Q: The target is a glutaredoxin domain-containing protein from Enterococcaceae. Every structure and binding outcome discussed here comes from a computer model's prediction, not from a laboratory measurement.
Target sequence: MKTQQLTIYTRPTCLDCQDLKLFLNENNVAYLLKEVATGSQEEEELIALTGNRIVPTLHFQPKGLFKKAQLFTGFAANRQAIIKLLTLA
Starting antibody Fv, heavy chain then light chain, each numbered sequentially: VH: EVQLVESGGGLVQPGGSLRLSCAASEFTISLFVMSWVRQAPGKGLEWVSVIKGNGNTNYADSVKGRFTISRDNSKNTLYLQMNSLRAEDTGVYYCARLFSRIIFYWGQGTLVTVSS VL: DIQMTQSPSSLSASVGDRVTITCQASQDIGLRLNWYQQKPGKAPKLLIFDASFLRTGVPSRFSASGSGTDFTFTISSLQPEDIATYYCHQSKNLRTTFGQGTRLEIK

Here is the predicted structure of the unmutated complex.
């Protein structure tokens, strides 16, 4: 958890996005929030990152050189993998 | 490695008080949801109390009003203040670090005996 | 509070046997069911979370399944080091609860 930065891409009306925020806040997980609007810079970033515009997207960037970032498309579908990642340290 | 070390257990008479401590290492206690879980001799596990990262607390009905969970961030230590102790409070008390209300780390436990 | 009922309360099996423990919740808890192992004189440790997901480092002979109110924990080939009491635990609510435990012994 402390060895990486988390950015989340969300839309306000997305239920899975709302669930993700509640989950992260409940567990005191810090994140950078990027709200994605159609045609916005944030949407262009998301498409460049993932090849799609699906939200929520979680982008874990490790703080070390030469370490690989991890991406998850969807929260509910990836809940357990996200928990595993966040509890490794 | 993550470590949780409980202390402060012992023998106490009914109606007495005891304060348990849990020293945390390799992580900052205020950044995690922390809990106490107890186990009576030869019995199962029972959740006792929780403190969230924002400081909000909750208690099992069996201890509400008698026990207080707290933390001292400068000492990286979790506490359980136990007042008005009863025989049924006897057991091993475990400090726990939670994620998504799941206990990923347990301390070794400290024994509390409430007896005349 | 959500009540958790484990079956059986105790079990004796031989090395190599398949062992199955069940857990029933008093209400629908979705997938929010976890399994802990407690060896004699030791603290519990998490084996499986969210019904079926093995914690990193847990041997693959351990598995679990279920949803809603009915859950199953399995050891595919019992080993001597698996002597322990096993607990199910619901994490649906902040006021989490445990099953009464299943003591597993080797014949």
């Amino acid at each position: 958890m402390k060895t990486q930065q988390l950015t989340i891409y969300t839309r306000p009306t997305c239920l899975d996005c709302q669930d993700l925020k509640l989950f992260l806040n409940e567990n005191n997980v810090a994140y950078l929030l990027k709200e994605v609007a159609t045609g916005s810079q944030e949407e262009e970033e998301l498409i460049a990152l993932t090849g799609n515009r699906i939200v929520p997207t979680l982008h874990f960037q490790p703080k070390g050189l030469f370490k690989k970032a991890q991406l998850f498309t969807g929260f509910a579908a990836n809940r357990q993998a996200i928990i595993k990642l966040l509890t490794l340290a | 490695e993550v470590q949780l070390v409980e202390s402060g257990g012992g023998l106490v008479q009914p109606g007495g008080s005891l304060r348990l401590s849990c020293a945390a290492s390799e992580f900052t206690i205020s950044l995690f949801v922390m809990s106490w879980v107890r186990q009576a001799p030869g019995k199962g596990l029972e959740w006792v109390s929780v403190i969230k990262g924002n400081g909000n607390t909750n208690y099992a009905d069996s201890v509400k009003g008698r026990f207080t969970i707290s933390r001292d961030n400068s000492k990286n230590t979790l506490y359980l203040q136990m007042n008005s102790l009863r025989a049924e409070d006897t057991g091993v008390y475990y400090c726990a670090r939670l994620f998504s209300r799941i206990i990923f780390y347990w301390g070794q436990g400290t024994l509390v005996t409430v007896s005349s | 509070d959500i009540q958790m009922t484990q079956s059986p309360s105790s079990l004796s099996a031989s090395v190599g046997d398949r062992v199955t423990i069940t857990c029933q919740a008093s209400q629908d808890i979705g997938l929010r069911l976890n399994w802990y192992q407690q060896k004699p004189g030791k603290a519990p440790k998490l084996l499986i979370f969210d019904a079926s997901f093995l914690r990193t480092g847990v041997p693959s002979r351990f598995s679990a399944s279920g949803s809603g109110t009915d859950f199953t924990f399995t050891i595919s080939s019992l080993q001597p080091e698996d002597i322990a009491t096993y607990y199910c635990h619901q994490s649906k609510n902040l006021r989490t609860t445990f099953g009464q435990g299943t003591r597993l012994e080797i014949k």

Q: Will light Arg32Trp/Asp50Ser let the antibody engage the target more strongly?

A: No, far less strongly, by prediction, so the starting design remains the current lead. Light Arg32, in CDR-L1, sits near the target's Arg79, where two positive charges face each other; Trp32 packs against Arg79 instead. Light Asp50, in CDR-L2, makes a salt bridge with Arg79 and a hydrogen bond to the target's Gln80, while Ser50 keeps only packing on Gln80. Heavy Ser100 also loses its hydrogen bond to Arg79, and light Leu54 its backbone bond to the target's Lys84. Losing the negative charge opposite Arg79 probably hurts, though the two mutations were not separated.

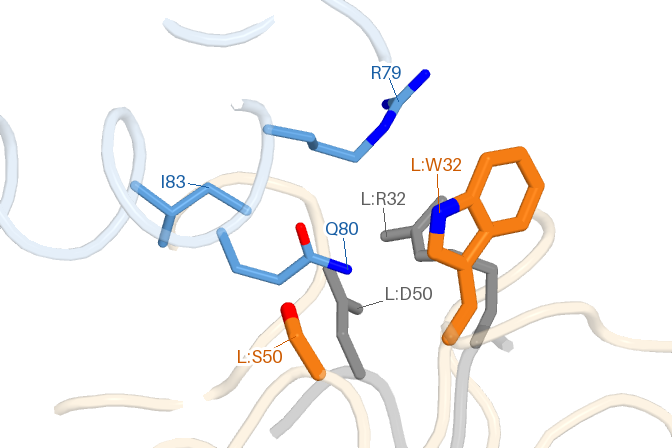
Close-up of light Arg32Trp/Asp50Ser near target Arg79, Gln80 and Ile83, with old side chains gray, new ones orange and target residues blue. In every panel, a dashed line is a polar contact in that particular model; some don't hold up in repeat predictions, and the text doesn't count them.

Q: Explain what heavy Ser100Thr/light Asp50Glu does to the binding of the antibody.

A: It is predicted to leave binding about unchanged, and the current lead stays. Heavy Ser100, in CDR-H3, forms a backbone hydrogen bond to the target's Asn27 and another hydrogen bond to its Arg79. Thr100 keeps both and adds packing on the target's Ile83. Light Glu50 keeps Asp50's salt bridge with Arg79 and hydrogen bond to Gln80, and also packs on Arg79. Both swaps are conservative: a hydroxyl replaces a hydroxyl and an acid replaces an acid, which probably explains the small effect.

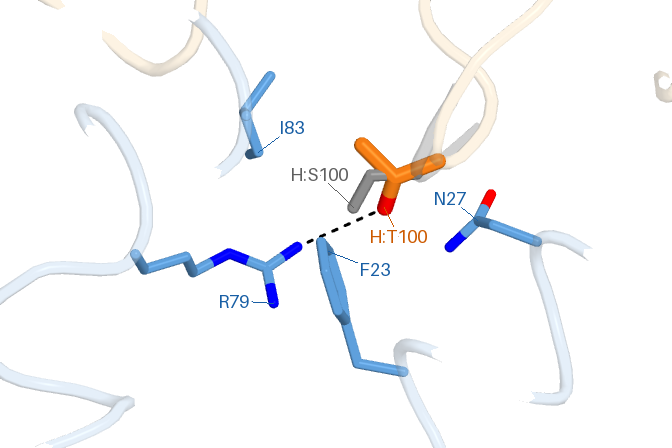
Close-up of heavy Ser100Thr with target Phe23, Asn27, Arg79 and Ile83.

Q: Consider heavy Phe32Leu. Does it raise, lower, or preserve binding to the target?

A: The model expects it to preserve binding, at about the level of the current lead, which is kept. Heavy Phe32, in CDR-H1, only grazes the target's Met1. Leu32 is no more engaged, coming marginally close to the target's Asn27 and Asn28. Two neighbors gain packing, heavy Leu31 on Asn28 and light Arg32 on Arg79, without a visible benefit. A side chain with so little contact to begin with probably has little to lose.

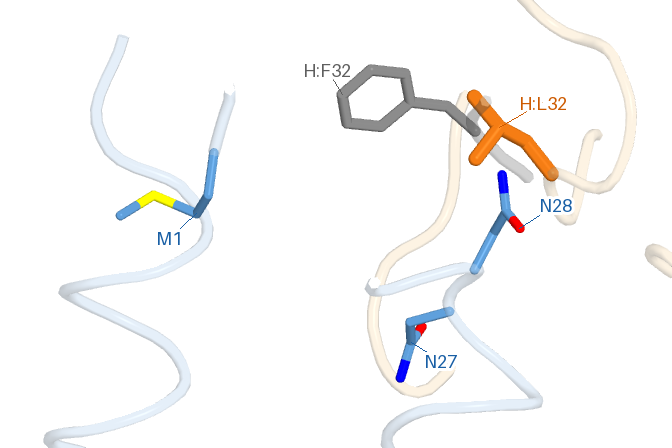
Close-up of heavy Phe32Leu with target Met1, Asn27 and Asn28.

Q: Claim: the heavy Phe104Ser variant and the current lead bind the target about equally. True or false?

A: False; the variant is predicted to bind far worse, and it is dropped. Heavy Phe104, in CDR-H3, packs on the target's Ile83 and Thr87. Ser104 has no lasting contact with the target at all. This is a single mutation, so the predicted loss belongs to this position. The likely reason is size and polarity: serine is too small and too polar to replace a broad aromatic ring against Ile83.

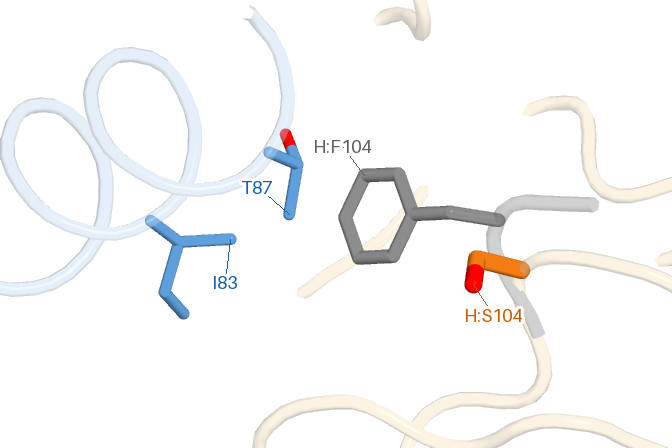
Close-up of heavy Phe104Ser with target Ile83 and Thr87.

Q: Might the heavy Leu31Ser/light Leu94Tyr variant be expected to bind the target more poorly?

A: No; it is predicted to bind better, and it becomes the current lead. Heavy Leu31, in CDR-H1, contacts the target's Asn28 through a backbone hydrogen bond, and Ser31 keeps that bond. Light Leu94, in CDR-L3, has no stable contact with the target, whereas Tyr94 hydrogen-bonds to and packs on the target's Glu26. Light Arg32 also gains packing on Arg79. The new tyrosine contacts are a plausible source of the gain, since its ring and hydroxyl can both engage Glu26, but the mutations were made together and neither can claim the credit.

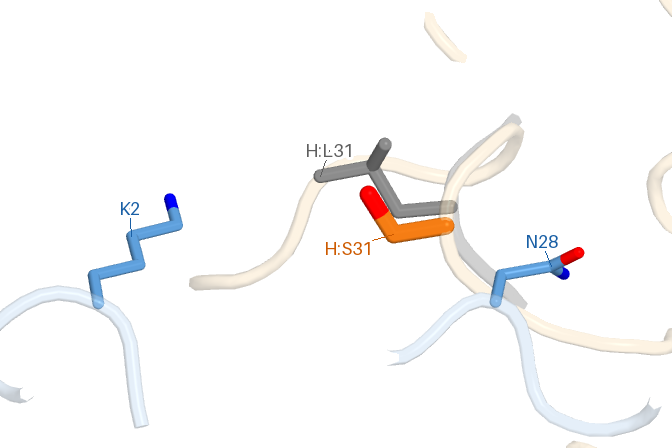
Close-up of heavy Leu31Ser with target Lys2 and Asn28.

Q: True or false: relative to the current lead, heavy Ser100Asn/light Phe49Glu would favor binding to the target.

A: False; it is predicted to disfavor binding strongly, so neither mutation is carried forward. In the current lead, heavy Ser100 bonds to the target's Asn27 and Arg79, and light Phe49, a framework residue beside CDR-L2, packs on the target's Gln80, Ile83 and Lys84. For the variant, the model cannot settle on a reliable arrangement of the two proteins, so there are no new contacts to interpret. Replacing an aromatic ring with a charged side chain next to Ile83 is a reasonable suspect, but Asn100 may contribute too.

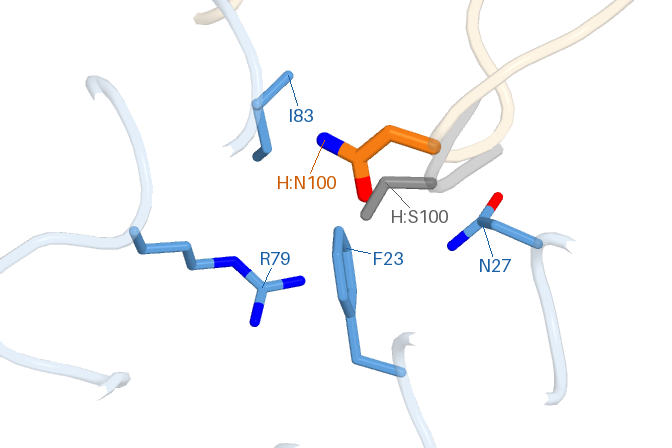
Close-up of heavy Ser100Asn with target Phe23, Asn27, Arg79 and Ile83.

Q: Will heavy Phe104Trp let the antibody engage the target more strongly?

A: Yes, more strongly, according to the prediction, and Trp104 joins the current lead. Like Phe104, it packs on the target's Ile83 and Thr87. The neighboring heavy Tyr105 loses its side-chain hydrogen bond to the backbone of Thr87, yet the variant still comes out ahead. Tryptophan's larger aromatic surface probably makes better use of the same patch.

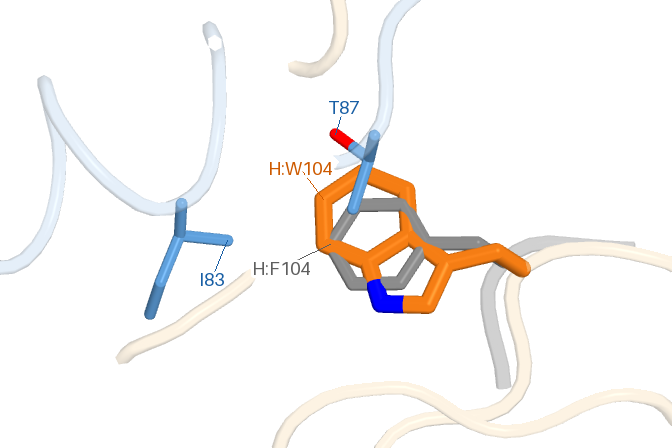
Close-up of heavy Phe104Trp with target Ile83 and Thr87.

Q: Explain what heavy Val33Ser does to the binding of the antibody.

A: It is predicted to impair binding, so Val33 stays. Heavy Val33, in CDR-H1, makes only slight contact with the target's Glu26 and Asn28, and Ser33 makes none that persists. The backbone hydrogen bond from heavy Ser31 to Asn28 disappears as well. The direct contacts are too few to explain the result fully; perhaps the smaller, more polar serine supports this part of the loop less well.

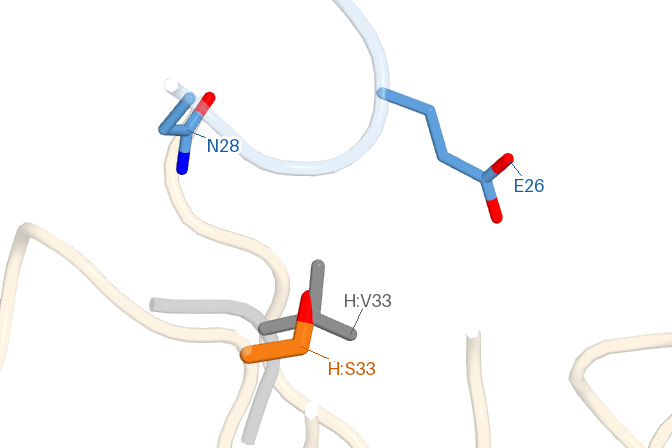
Close-up of heavy Val33Ser with target Glu26 and Asn28.

Q: Consider heavy Ser31Asp/light Arg32Tyr. Does it raise, lower, or preserve binding to the target?

A: Binding is expected to be preserved, and the current lead does not change. Heavy Asp31 keeps the backbone hydrogen bond to the target's Asn28. Light Tyr32 removes a positive charge from beside the target's Arg79, but it also gives up most of Arg32's packing there. At heavy position 31 the contact comes from the backbone, which probably explains why changing the side chain matters little.

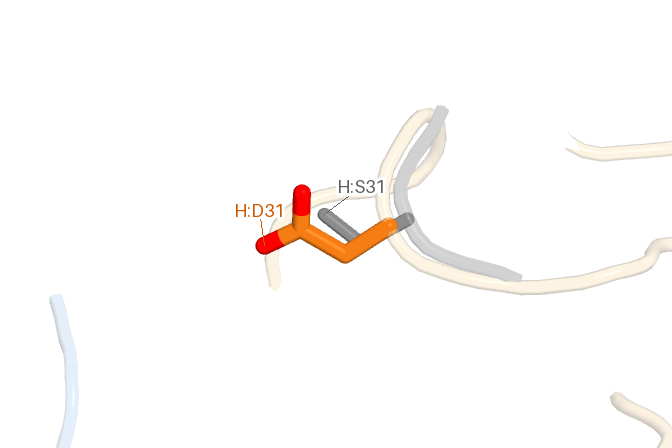
Close-up of heavy Ser31Asp, with no target residue close enough to be drawn.

Q: Claim: the heavy Trp104Arg/light Arg32Tyr variant and the current lead bind the target about equally. True or false?

A: False; the variant is predicted to bind far worse, and the current lead stands. Heavy Arg104 packs on the target's Thr87 and hydrogen-bonds to both its side chain and its backbone, but loses Trp104's packing on Ile83. Light Tyr32 still packs on Arg79, and heavy Ser100 gains packing on the target's Phe23. Tyr32 also appears in the preceding variant, which holds its level, so Arg104 is the likelier problem, though not a proven one. Its new hydrogen bonds apparently do not make up for the lost aromatic surface.

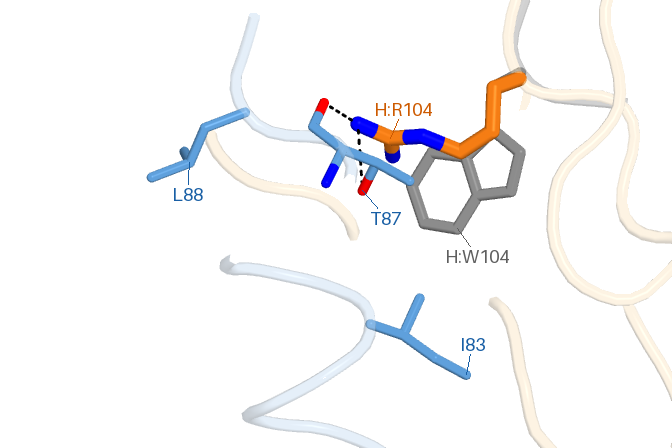
Close-up of heavy Trp104Arg with target Ile83, Thr87 and Leu88.

Q: Might the heavy Ser100Ala variant be expected to bind the target more poorly?

A: No; it is predicted to bind better, and Ala100 enters the current lead. Heavy Ser100 has a backbone hydrogen bond to the target's Asn27 and another hydrogen bond to its Arg79. Ala100 keeps the first, gives up the second, and packs on the target's Phe23 and Ile83. The small nonpolar side chain probably suits these two hydrophobic neighbors better than a hydroxyl does.

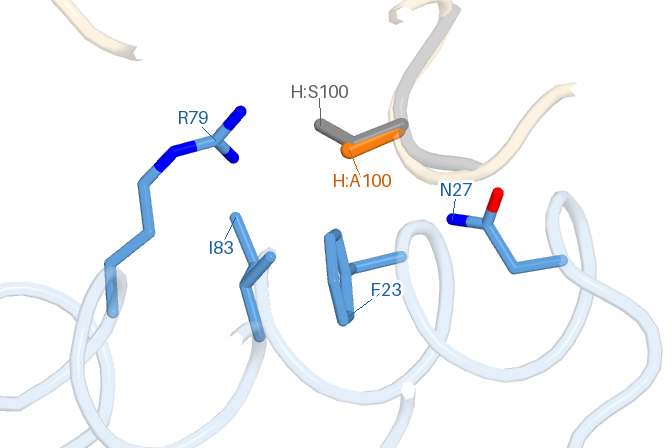
Close-up of heavy Ser100Ala with target Phe23, Asn27, Arg79 and Ile83.

Q: True or false: relative to the current lead, light Phe49Ile/Leu54Tyr would favor binding to the target.

A: False; it is predicted to disfavor binding, and both original residues are kept. Light Phe49 packs on the target's Gln80, Ile83 and Lys84, while Ile49 makes no steady contact. Light Leu54, in CDR-L2, has a backbone hydrogen bond to Lys84 that is gone with Tyr54. Light Asp50 also loses its hydrogen bond to and packing on Gln80, and light Phe53 gains packing on Lys84. Isoleucine is smaller than phenylalanine and lacks its flat ring, which may leave this patch uncovered, but the share due to each mutation is unknown.

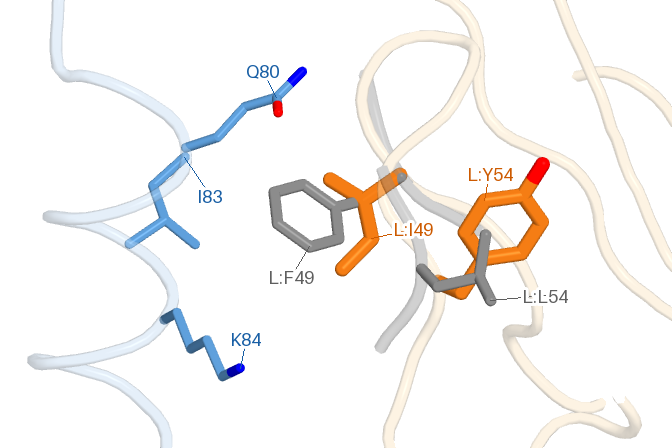
Close-up of light Phe49Ile/Leu54Tyr with target Gln80, Ile83 and Lys84.

Q: Will heavy Arg101Ser/light Asp50Leu let the antibody engage the target more strongly?

A: No, far less strongly, by prediction, and the current lead is retained. Heavy Arg101, in CDR-H3, forms a salt bridge with the target's Glu26, and light Asp50 forms one with its Arg79. Both replacements are uncharged, so neither can form a salt bridge. The model gives no dependable placement for this variant, so its contacts cannot be read. Losing two charge pairs at once is a likely cause, but the pair does not show which loss matters more.

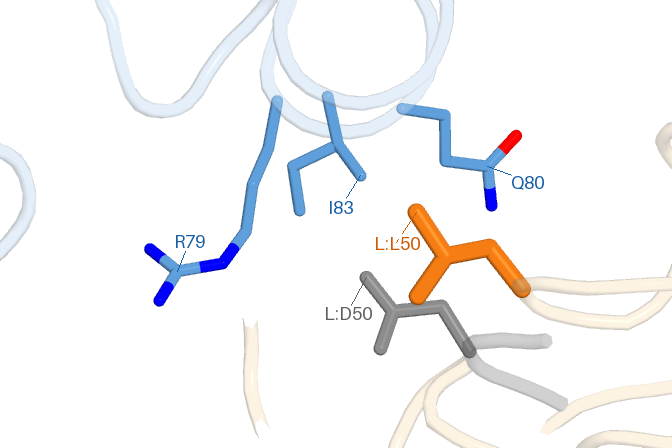
Close-up of light Asp50Leu with target Arg79, Gln80 and Ile83.

Q: Explain what heavy Arg101Pro does to the binding of the antibody.

A: It is predicted to impair binding severely, so Arg101 stays. Pro101 loses the salt bridge with the target's Glu26 and comes only marginally near its Arg79. Heavy Lys52 picks up a salt bridge with Glu26, and heavy Phe32 packs on Asn28, but other contacts go: heavy Ser31's backbone bond to Asn28, heavy Phe99's packing on the target's Val29, and heavy Ala100's packing on Phe23. With only one mutation made, the loss traces to this position. Proline has no charge to offer Glu26, and the substitute from Lys52 is apparently not enough.

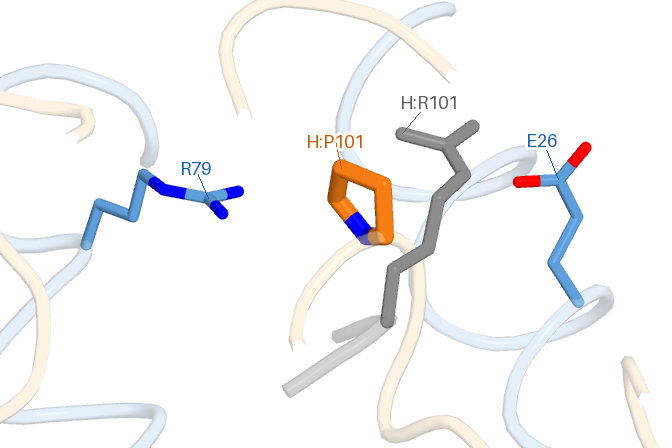
Close-up of heavy Arg101Pro with target Glu26 and Arg79.

Q: Consider heavy Gly53Leu/Trp104Thr. Does it raise, lower, or preserve binding to the target?

A: The prediction is that it lowers binding, and the current lead holds. Heavy Gly53, in CDR-H2, barely reaches the target's Asn28, whereas Leu53 packs on Glu26, Asn27 and Asn28. Heavy Ser31 also gains a hydrogen bond to Asn28. Against that, Thr104 keeps only a faint contact with Thr87 in place of Trp104's packing on Ile83 and Thr87. The loss of a large aromatic side chain probably outweighs the gains, although Leu53 was not tested alone.

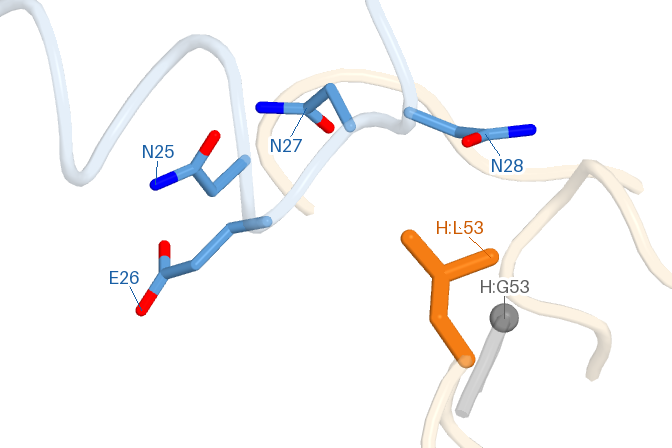
Close-up of heavy Gly53Leu with target Asn25, Glu26, Asn27 and Asn28.

Q: Claim: the light Phe53Arg variant and the current lead bind the target about equally. True or false?

A: False; the variant is predicted to bind worse, and Phe53 is kept. Light Phe53, in CDR-L2, packs on the target's Gln80. Arg53 packs on both Gln80 and Lys84, but this sets its positive charge close to that of Lys84. Light Ser52 gains a hydrogen bond to Gln80, and light Asp50 exchanges its side-chain hydrogen bond to Gln80 for a backbone one. More contacts do not mean better predicted binding here, and repulsion between like charges is a plausible reason.

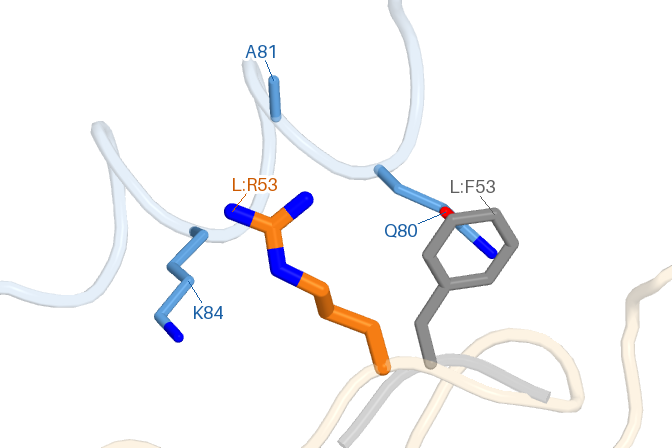
Close-up of light Phe53Arg with target Gln80, Ala81 and Lys84.

Q: Which design is the best overall, and how does it differ from the start?

A: It is the lead established by heavy Ser100Ala. It carries heavy Leu31Ser, Ser100Ala and Phe104Trp, plus light Leu94Tyr, and is predicted to bind far better than the starting design.
Best design, heavy chain then light chain: VH: EVQLVESGGGLVQPGGSLRLSCAASEFTISSFVMSWVRQAPGKGLEWVSVIKGNGNTNYADSVKGRFTISRDNSKNTLYLQMNSLRAEDTGVYYCARLFARIIWYWGQGTLVTVSS VL: DIQMTQSPSSLSASVGDRVTITCQASQDIGLRLNWYQQKPGKAPKLLIFDASFLRTGVPSRFSASGSGTDFTFTISSLQPEDIATYYCHQSKNYRTTFGQGTRLEIK

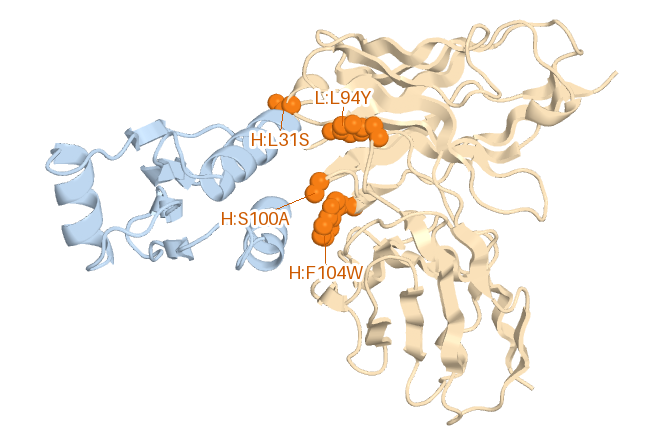
The whole final complex, with the target pale blue, the antibody pale orange and the side chains that differ from the start shown as orange spheres.

Q: What does this target want from a binder?

A: The predictions favor a hydrophobic center flanked by matched charges. At the center, heavy position 104 needs a large aromatic against the target's Ile83 and Thr87: Trp is favored over Phe, Ser alone is strongly disfavored, and Arg and Thr fare badly in paired variants. Heavy position 100 favors small, nonpolar Ala near Phe23 and Ile83; Thr merely matches Ser, and Asn appears only in a failing pair. Heavy Phe99 packs on six target residues, including Phe23, Ile83 and Leu86, and is worth keeping, though it was never varied.

Around that center, heavy position 101 should be Arg, facing Glu26. Light position 50 should be acidic, facing Arg79: Glu appears to serve as well as Asp, while Ser and Leu occur only in much weaker pairs. Light position 49 seems to need its aromatic Phe, though both replacements were tested alongside other mutations. Light position 53 favors Phe over Arg, and light Tyr94 is a promising partner for Glu26, with its own share of the gain unproven.

Heavy positions 31 and 32 look tolerant, but heavy Val33 is better kept. Light position 32 appears to accept Arg or Tyr. The changes to avoid are small or polar side chains in place of the central aromatics, loss of the charges facing Glu26 and Arg79, and added positive charge beside Lys84.